# Side-chain swaps at a nanobody interface with a PilT domain protein

A phenylalanine set between a leucine and a lysine, in a loop just past a helix, marks the site examined here on a bacterial PilT protein domain protein. The binder is a 119-residue nanobody (VHH). All structures and binding outcomes are computational estimates, and none has been measured.

Target sequence: MDVVVDTNVVVSGLLFKGLPGRIVSLWKQRDIIPYVTREIVDEYIRVLTYPKFQLSGLEIEYLVYQEILPYVEIVKPLTRVHVVHDDPADDMFLHCALAGQVKTIISGDKHLLDVQAYKSISILDPADFLQKFSG

Starting nanobody: QVQLVESGGGLVQAGGTLKLSCAASGSISSFSIMAWYRQAPGKQRELVASIFWQGSTLYADSVKGRFTISKDNAENTLYLRMNSLKPEDTAVYYCKAKLFLNMEAYNYWGQGTQVTVSS

Predicted starting complex, target first:
């Protein structure tokens, strides 16, 4: 199943125990395939480097090259849209989903979740996604 | 407050083996990352190996293939098995545990155990 996963879900799934960690487990098992653009990968890396996480350079390199990049499908956005009016930076996840013909975005962000759907793309939090994926 | 206590250090000849233990005063299953660091005299503390909460491991290039990090959640203990030891592995070895609360990192350190490798 093809998905786009927002930054907070990815980072939380890599670093914390909880529902986002189950999303990471699913992509490592190849049960879901996360799609990314270069902009999304750059954001994953930038957030992992935040001083508050206190990750070493070796730990960040491991997470990126061993836990993220081997599992993702990289796409180039062809269409730009302006849908997430309260947080336009989140439009990059919609650009990725459109480029990859992906129908599901997994997000914990209120602004992206408030969109609920865009065209054939559904925006779900991790709990709702996991319930639907299992059921 | 979590306490970490290292043991298993000592004097060993080059090519030898040691197993370090780090006993935690509480459950280790809640830590996001546990790690071993080392500090040789006059040098900065450096990462040796990390283990993530899902069980994934990483190693510094200088120890890869010789050292193995592991943990036992039932015994609340982190381990470092060190094979094919070299004089350059001589250092104080520290146990570290990282917990995230409210997206903030909290680090706990042991007091260290000395490893000395003679040629």
């Amino acid at each position: 199943m093809d998905v786009v996963v927002d930054t907070n879900v990815v980072v939380s799934g890599l670093l914390f125990k909880g529902l986002p960690g189950r999303i990471v487990s699913l992509w490592k098992q190849r049960d879901i395939i996360p799609y990314v653009t270069r902009e999304i990968v750059d954001e994953y890396i930038r957030v992992l480097t935040y001083p508050k996480f206190q990750l070493s350079g070796l730990e960040i390199e491991y997470l990126v090259y061993q836990e993220i990049l081997p599992y993702v499908e990289i796409v180039k956005p062809l269409t730009r849209v302006h849908v997430v009016h309260d947080d336009p930076a989140d439009d990059m996840f919609l650009h990725c989903a459109l480029a990859g013909q992906v129908k599901t975005i997994i997000s914990g962000d209120k602004h992206l979740l408030d969109v609920q759907a865009y065209k054939s793309i559904s925006i779900l939090d991790p709990a709702d996604f996991l319930q639907k994926f299992s059921g | 407050q979590v306490q970490l206590v290292e043991s298993g250090g000592g004097l060993v000849q080059a090519g030898g083996t040691l197993k370090l233990s780090c006993a935690a005063s509480g459950s280790i299953s809640s830590f996001s990352i546990m790690a071993w660091y080392r500090q040789a005299p006059g040098k900065q503390r450096e990462l040796v190996a990390s283990i993530f909460w899902q069980g994934s491991t990483l190693y510094a290039d200088s120890v890869k293939g010789r050292f193995t990090i592991s943990k036992d959640n039932a015994e609340n203990t982190l381990y470092l098995r060190m094979n094919s030891l070299k004089p350059e592995d001589t250092a104080v070895y520290y146990c570290k545990a990282k917990l995230f609360l409210n997206m903030e990192a909290y680090n706990y350190w042991g007091q260290g155990t000395q490893v000395t490798v003679s040629s």

Numbering is sequential along each chain and follows no antibody scheme. Each variant is built on and compared with the current lead, initially the starting nanobody. All swaps are in the binder.

## CDR contacts with the target's loops and helices

Ser29Thr/Ile33Asn is evaluated for binding to the target, and the prediction is strongly unfavorable. In CDR1 of the lead, the Ser29 backbone hydrogen-bonds to target Lys17, while Ile33 only grazes target Leu55 and Glu59. The variant cannot be placed reliably, and these modest contacts do not explain so large a decline.

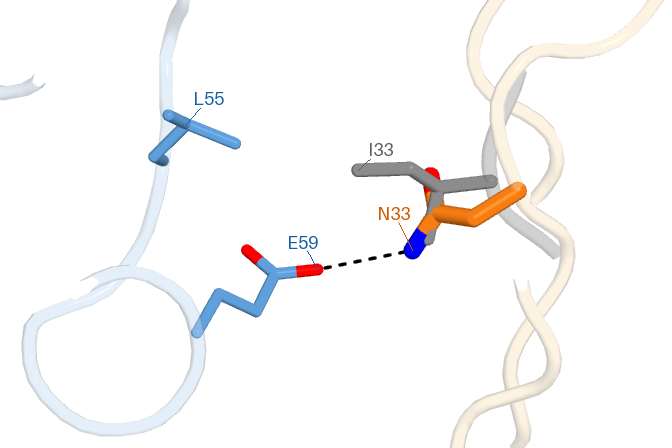
Ile33Asn near target Leu55 and Glu59, with the old side chain gray, the new one orange and target residues blue, as in all close-ups. Throughout, dashed lines are the polar contacts of just the one model drawn; the discussion ignores those that don't recur across predictions.

Trp53Ile/Leu58Arg is predicted to be highly detrimental to binding. In CDR2, Trp53 lies against target Phe16, Lys17 and Gly21, and binder Leu58 rests on the target's Leu58, Glu59 and Tyr62. No dependable complex emerges. Removing a broad ring and putting a charge in a nonpolar contact could each be costly.

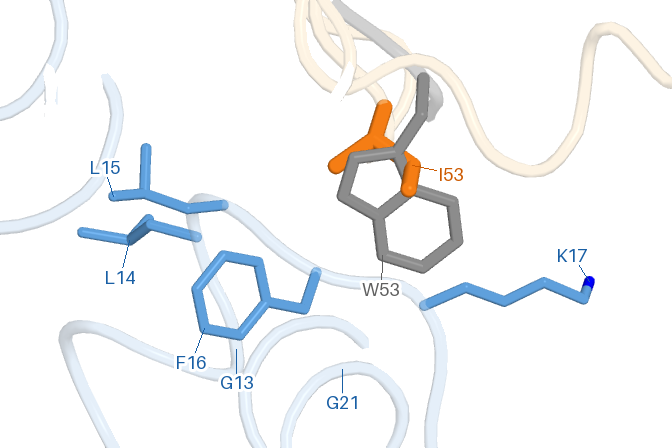
Trp53Ile beside target Phe16, Lys17 and Gly21.

The binder is changed by Ser50Asn alone, and severe impairment of binding is expected. Ser50 of CDR2 hydrogen-bonds to target Glu59. Asparagine can also donate a hydrogen bond, yet the variant's placement is uncertain, suggesting that this contact depends on the reach and geometry of the serine hydroxyl.

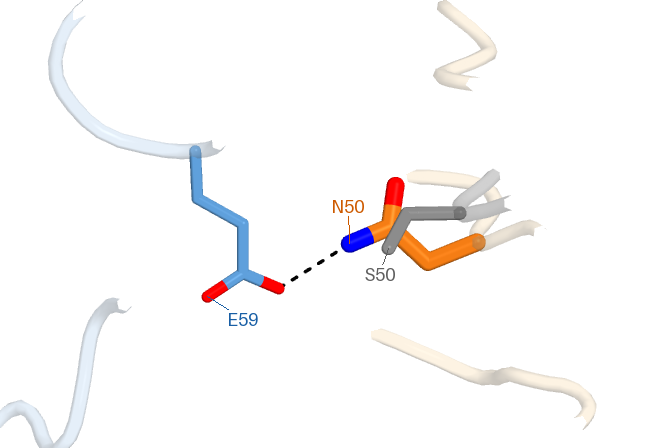
Ser50Asn beside target Glu59.

For Trp53Thr/Phe100Trp, the computed call is strongly unfavorable. Threonine offers little of the surface that Trp53 lays against target Phe16. In CDR3, tryptophan enlarges the ring with which Phe100 meets target Leu15, Phe16 and Phe53. The binding mode is unresolved, and either change might disturb this hydrophobic cluster.

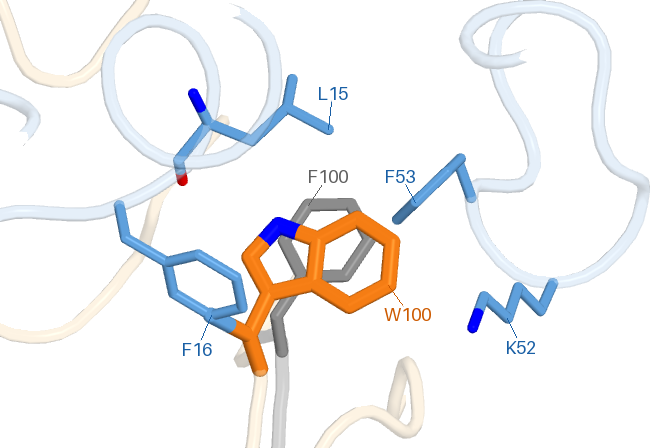
Phe100Trp among target Leu15, Phe16 and Phe53.

## Polar positions around the site

Gln54Asp is likely detrimental to binding, by prediction, relative to the current lead. Binder Gln54, in CDR2, makes only glancing contact with target Gly13, Gly21 and Val24, and the variant has no trustworthy pose. A short carboxylate may be poorly accommodated beside residues that offer it no countercharge.

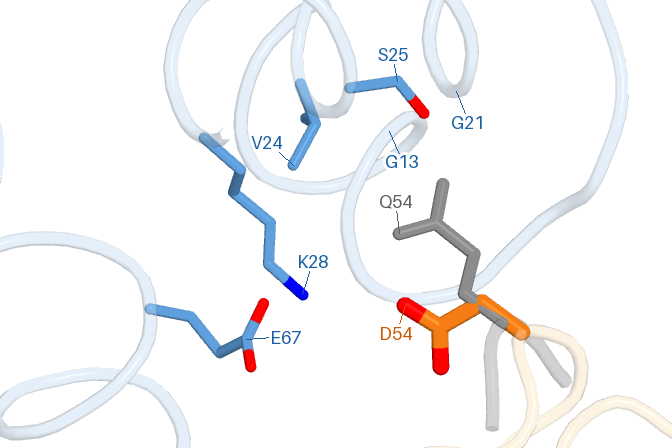
Gln54Asp near target Gly13, Gly21 and Val24.

With Ser29Gly/Ser50Phe, what follows in the model is impaired binding. Glycine retains the backbone through which binder position 29 meets target Lys17, although it adds flexibility. Phenylalanine cannot reproduce the Ser50 hydrogen bond to target Glu59. With no reliable structure, loss of that hydroxyl is a plausible but unisolated cause.

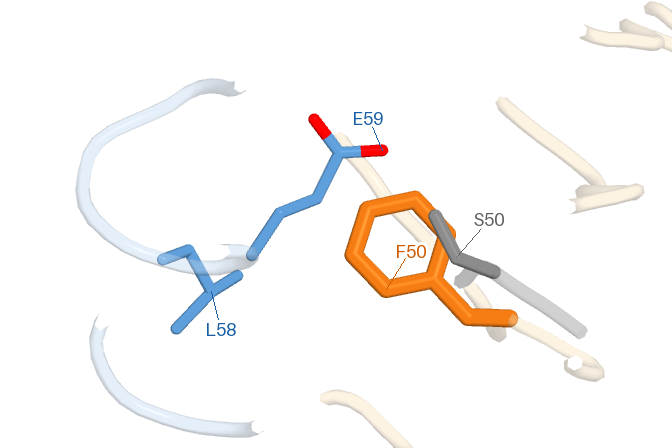
Ser50Phe near target Leu58 and Glu59.

Ser29Glu/Ser56Arg receives a strongly unfavorable prediction. Binder Ser56, in CDR2, hydrogen-bonds to target Lys28 and Glu67 and touches Tyr62. The new charges might seem to complement target Lys17 and Glu67, but the complex is not modelled with confidence. Arginine may be too long for its position, or repelled by target Lys28.

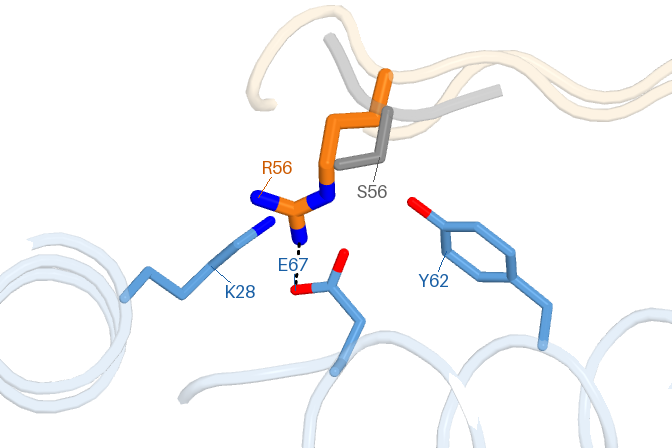
Ser56Arg among target Lys28, Tyr62 and Glu67.

Ser29Thr/Asn107Ser is expected to be detrimental to binding. Asn107 of CDR3 hydrogen-bonds to target Gln54, which the shorter serine may fail to reach. Threonine adds a branch next to the backbone contact with target Lys17. The variant's orientation is uncertain, and the two effects cannot be separated.

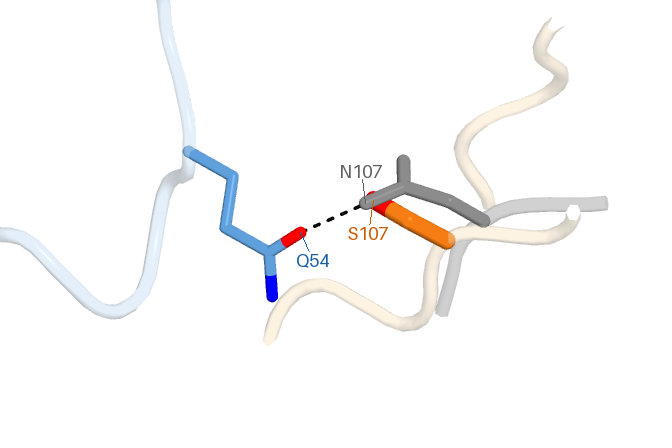
Asn107Ser beside target Gln54.

## The hydrophobic patches and their margins

The binder is changed by Phe52Lys/Phe100Val, and a large loss of binding is predicted. Phe52 of CDR2 covers target Glu59, Tyr62 and Leu63, while binder Phe100 fills the patch at target Leu15, Phe16 and Phe53. No credible pose remains. Removing a ring from each patch probably outweighs any attraction between lysine and target Glu59.

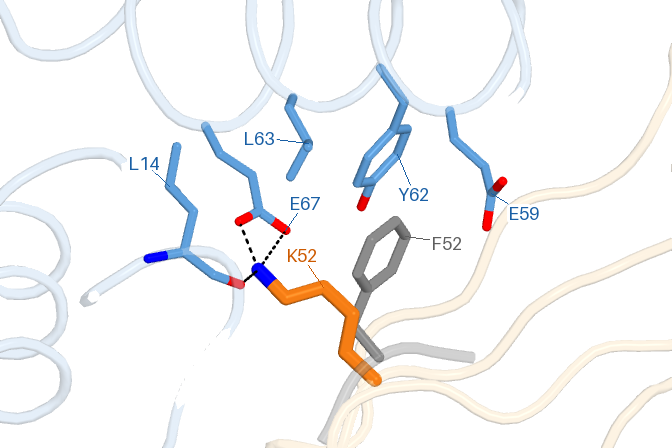
Phe52Lys against target Glu59, Tyr62 and Leu63.

Thr57Ala/Phe100Tyr is evaluated, and the computed call is strongly favorable. Tyr100 preserves the packing against target Leu15, Phe16 and Phe53 and adds a hydrogen bond to the Phe53 backbone. Ala57 in CDR2, like the threonine, only brushes target Tyr62. Elsewhere, binder Ser56 loses its bond to target Lys28, and binder Ala105 its contact with target Phe53. The added hydroxyl is the likeliest source of the gain, although an alanine contribution cannot be excluded. This variant becomes the current lead.

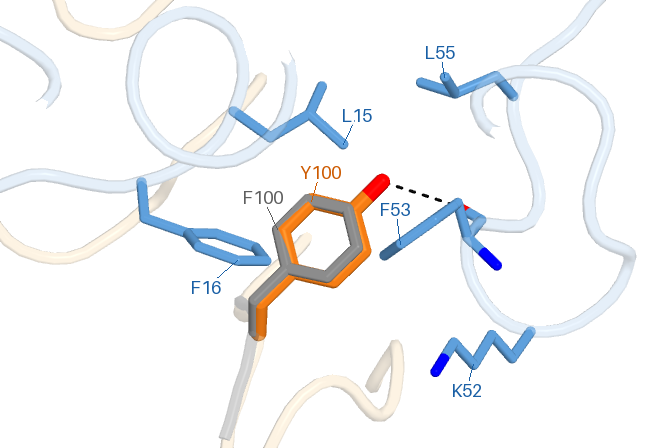
Phe100Tyr among target Leu15, Phe16 and Phe53.

Relative to this lead, Ser32Leu/Phe52Ile is predicted to be highly detrimental. Ser32 of CDR1 hydrogen-bonds to the target Leu15 backbone, which a leucine side chain cannot do. Isoleucine keeps binder position 52 nonpolar but lacks a flat face for target Tyr62 and Leu63. Either loss could underlie the absence of a well-defined complex.

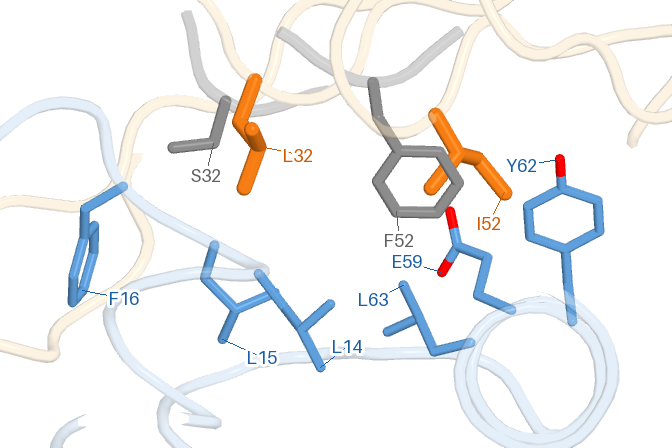
Phe52Ile and Ser32Leu with target Leu15, Glu59, Tyr62 and Leu63.

The binder is changed by Ser29Glu/Leu58Met, and enhanced binding is predicted. Binder Ser29 by now scarcely contacts target Lys17, and the same holds for Glu29. Met58 takes over the leucine's packing on target Leu58, Glu59 and Tyr62. The unchanged contacts do not explain the gain, though a flexible methionine may fit more closely or glutamate may attract the lysine at a distance. Both swaps are carried forward.

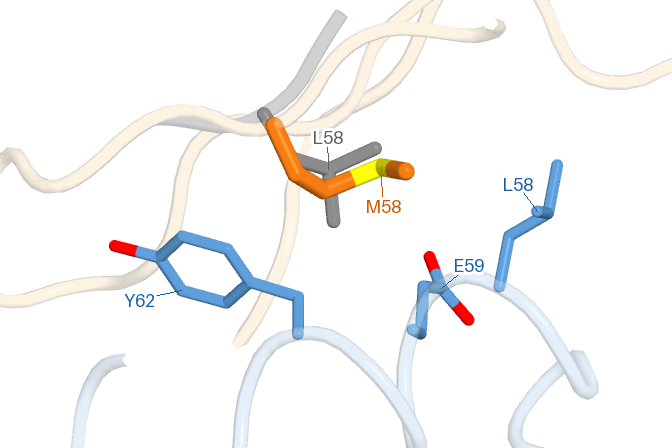
Leu58Met against target Leu58, Glu59 and Tyr62.

For Met58Asn/Tyr100Leu, the modelled call is strongly unfavorable. Asparagine puts a short polar group where methionine covers target Leu58 and Tyr62. Leucine gives up both the ring and the hydroxyl that engage target Phe53. The variant cannot be positioned reliably, consistent with poorer packing at one or both patches.

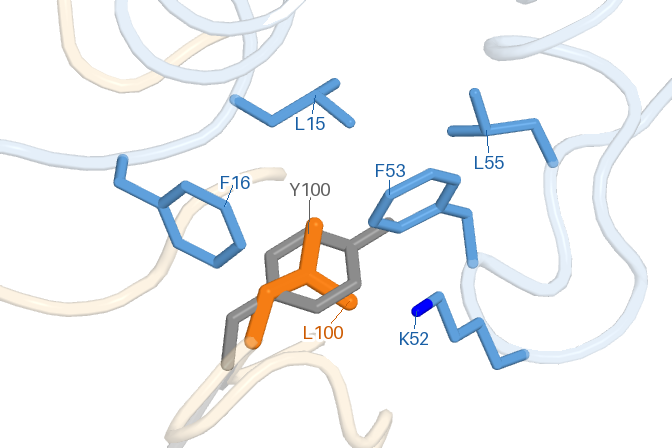
Tyr100Leu among target Leu15, Phe16 and Phe53.

## Hydrogen bonds and charges across the CDRs

Ile33Asn/Glu104Asp is expected to be highly detrimental to binding. Asn33 replaces the isoleucine's slight contact with a hydrogen bond to target Glu59, and binder Glu29 gains a salt bridge to target Lys17. In CDR3, Asp104 stays at the margin of target Lys52, as glutamate does. These contacts do not account for the decline. Both variants containing Asn33 fare poorly, so the isoleucine may support the binder's own structure, but neither isolates it.

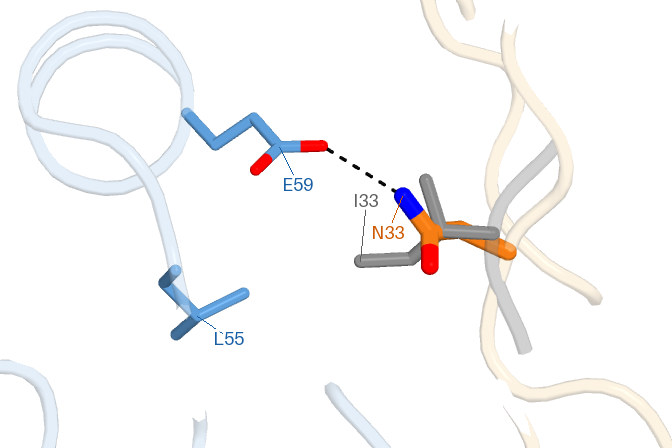
Ile33Asn near target Leu55 and Glu59.

Ser56Leu/Asn107Asp leads to a predicted impairment of binding. Binder Leu56 packs against target Tyr62 and Glu67 in place of the serine's hydrogen bond to Glu67. Asp107 loses the bond to target Gln54, and binder Lys98 loses its bond to the target Phe53 backbone. Binder Gln54 gains one to the target Leu14 backbone, which apparently does not compensate.

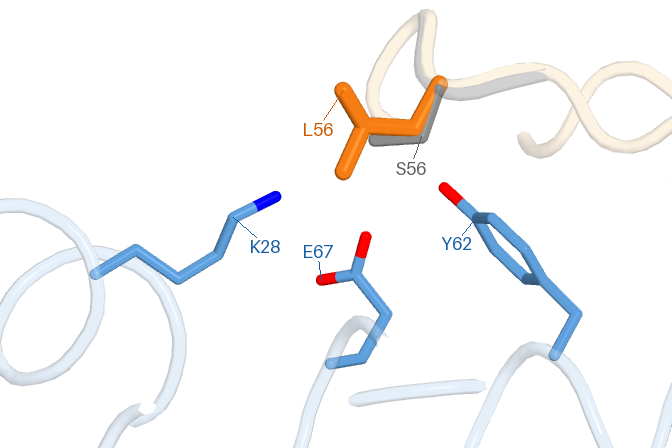
Ser56Leu among target Lys28, Tyr62 and Glu67.

Ser32Asn is evaluated alone, and the prediction is favorable. Asparagine hydrogen-bonds to the target Leu15 backbone just as serine does, so the gain comes without a new partner. The longer amide may reach that backbone with better geometry. This variant becomes the current lead.

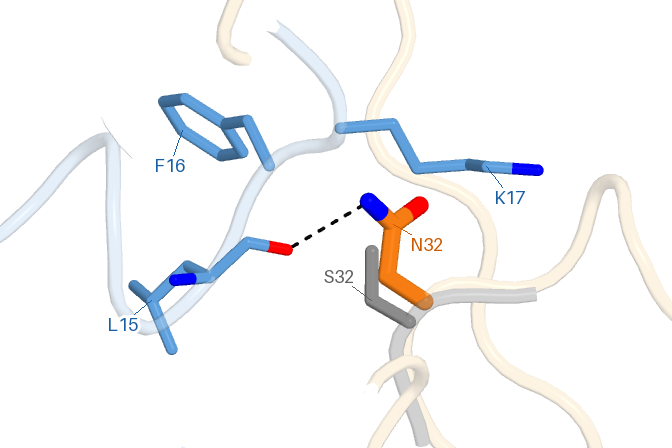
Ser32Asn beside target Leu15, Phe16 and Lys17.

Tyr100Lys is computed to be highly detrimental relative to the current lead. Lysine removes the ring from target Leu15, Phe16 and Phe53 and brings a charge into that nonpolar patch, and no convincing pose results. Although lysine can donate hydrogen bonds, this single swap suggests that such capacity cannot replace aromatic packing.

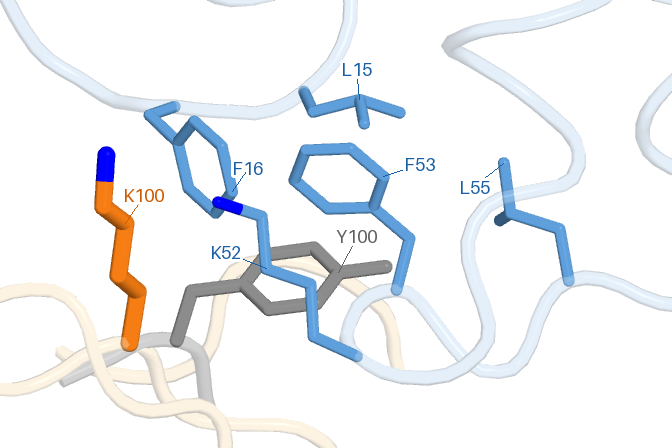
Tyr100Lys among target Leu15, Phe16 and Phe53.

## The interface as a whole

The best design carries Ser29Glu/Ser32Asn/Thr57Ala/Leu58Met/Phe100Tyr. It is predicted to bind far better than the starting nanobody, and its interface is modelled with confidence.

Final nanobody: QVQLVESGGGLVQAGGTLKLSCAASGSIESFNIMAWYRQAPGKQRELVASIFWQGSAMYADSVKGRFTISKDNAENTLYLRMNSLKPEDTAVYYCKAKLYLNMEAYNYWGQGTQVTVSS

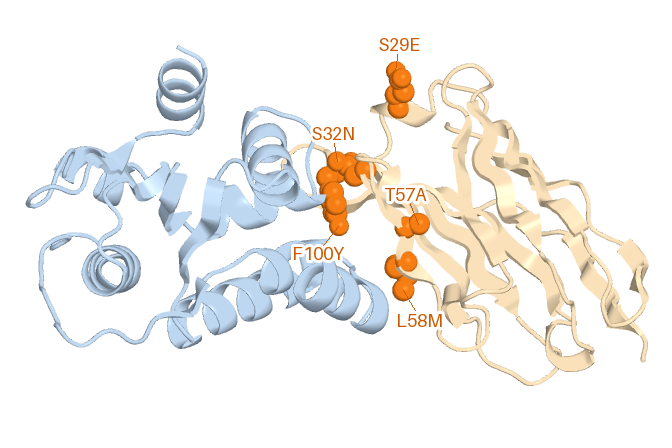
The final complex, with the target pale blue, the binder pale orange and side chains that differ from the start as orange spheres.

The predictions favor a binder that covers two hydrophobic patches. Around target Leu15, Phe16 and Phe53, they favor tyrosine at binder position 100, combining packing with a backbone hydrogen bond, while binder Trp53 and Met103 also cover Phe16. On the helix bearing target Leu58, Glu59, Tyr62 and Leu63, they favor a ring at binder position 52 and a nonpolar chain at 58, supported by framework Leu47. Support for Trp53, Phe52 and Met58 comes only from paired swaps.

Around these patches, the predictions favor polar groups of suitable reach. Binder Asn32 meets the target Leu15 backbone, Ser50 meets target Glu59, and the neutral amide of binder Gln54 meets the target Gly13 backbone. Binder Lys98 bonds to the backbone of target Phe53 and Gln54, and binder Asn107 also engages that glutamine. Binder Glu29 contacts target Lys17 through its backbone, so a need for its charge is unproven.

The clearest swaps to avoid are lysine at binder position 100, asparagine at 50 and aspartate at 54, each unfavorable on its own. Paired swaps also argue against removing the aromatic rings, enlarging binder Ser56, replacing Asn107 or making Ile33 polar. An added hydrogen bond or salt bridge does not by itself ensure better predicted binding.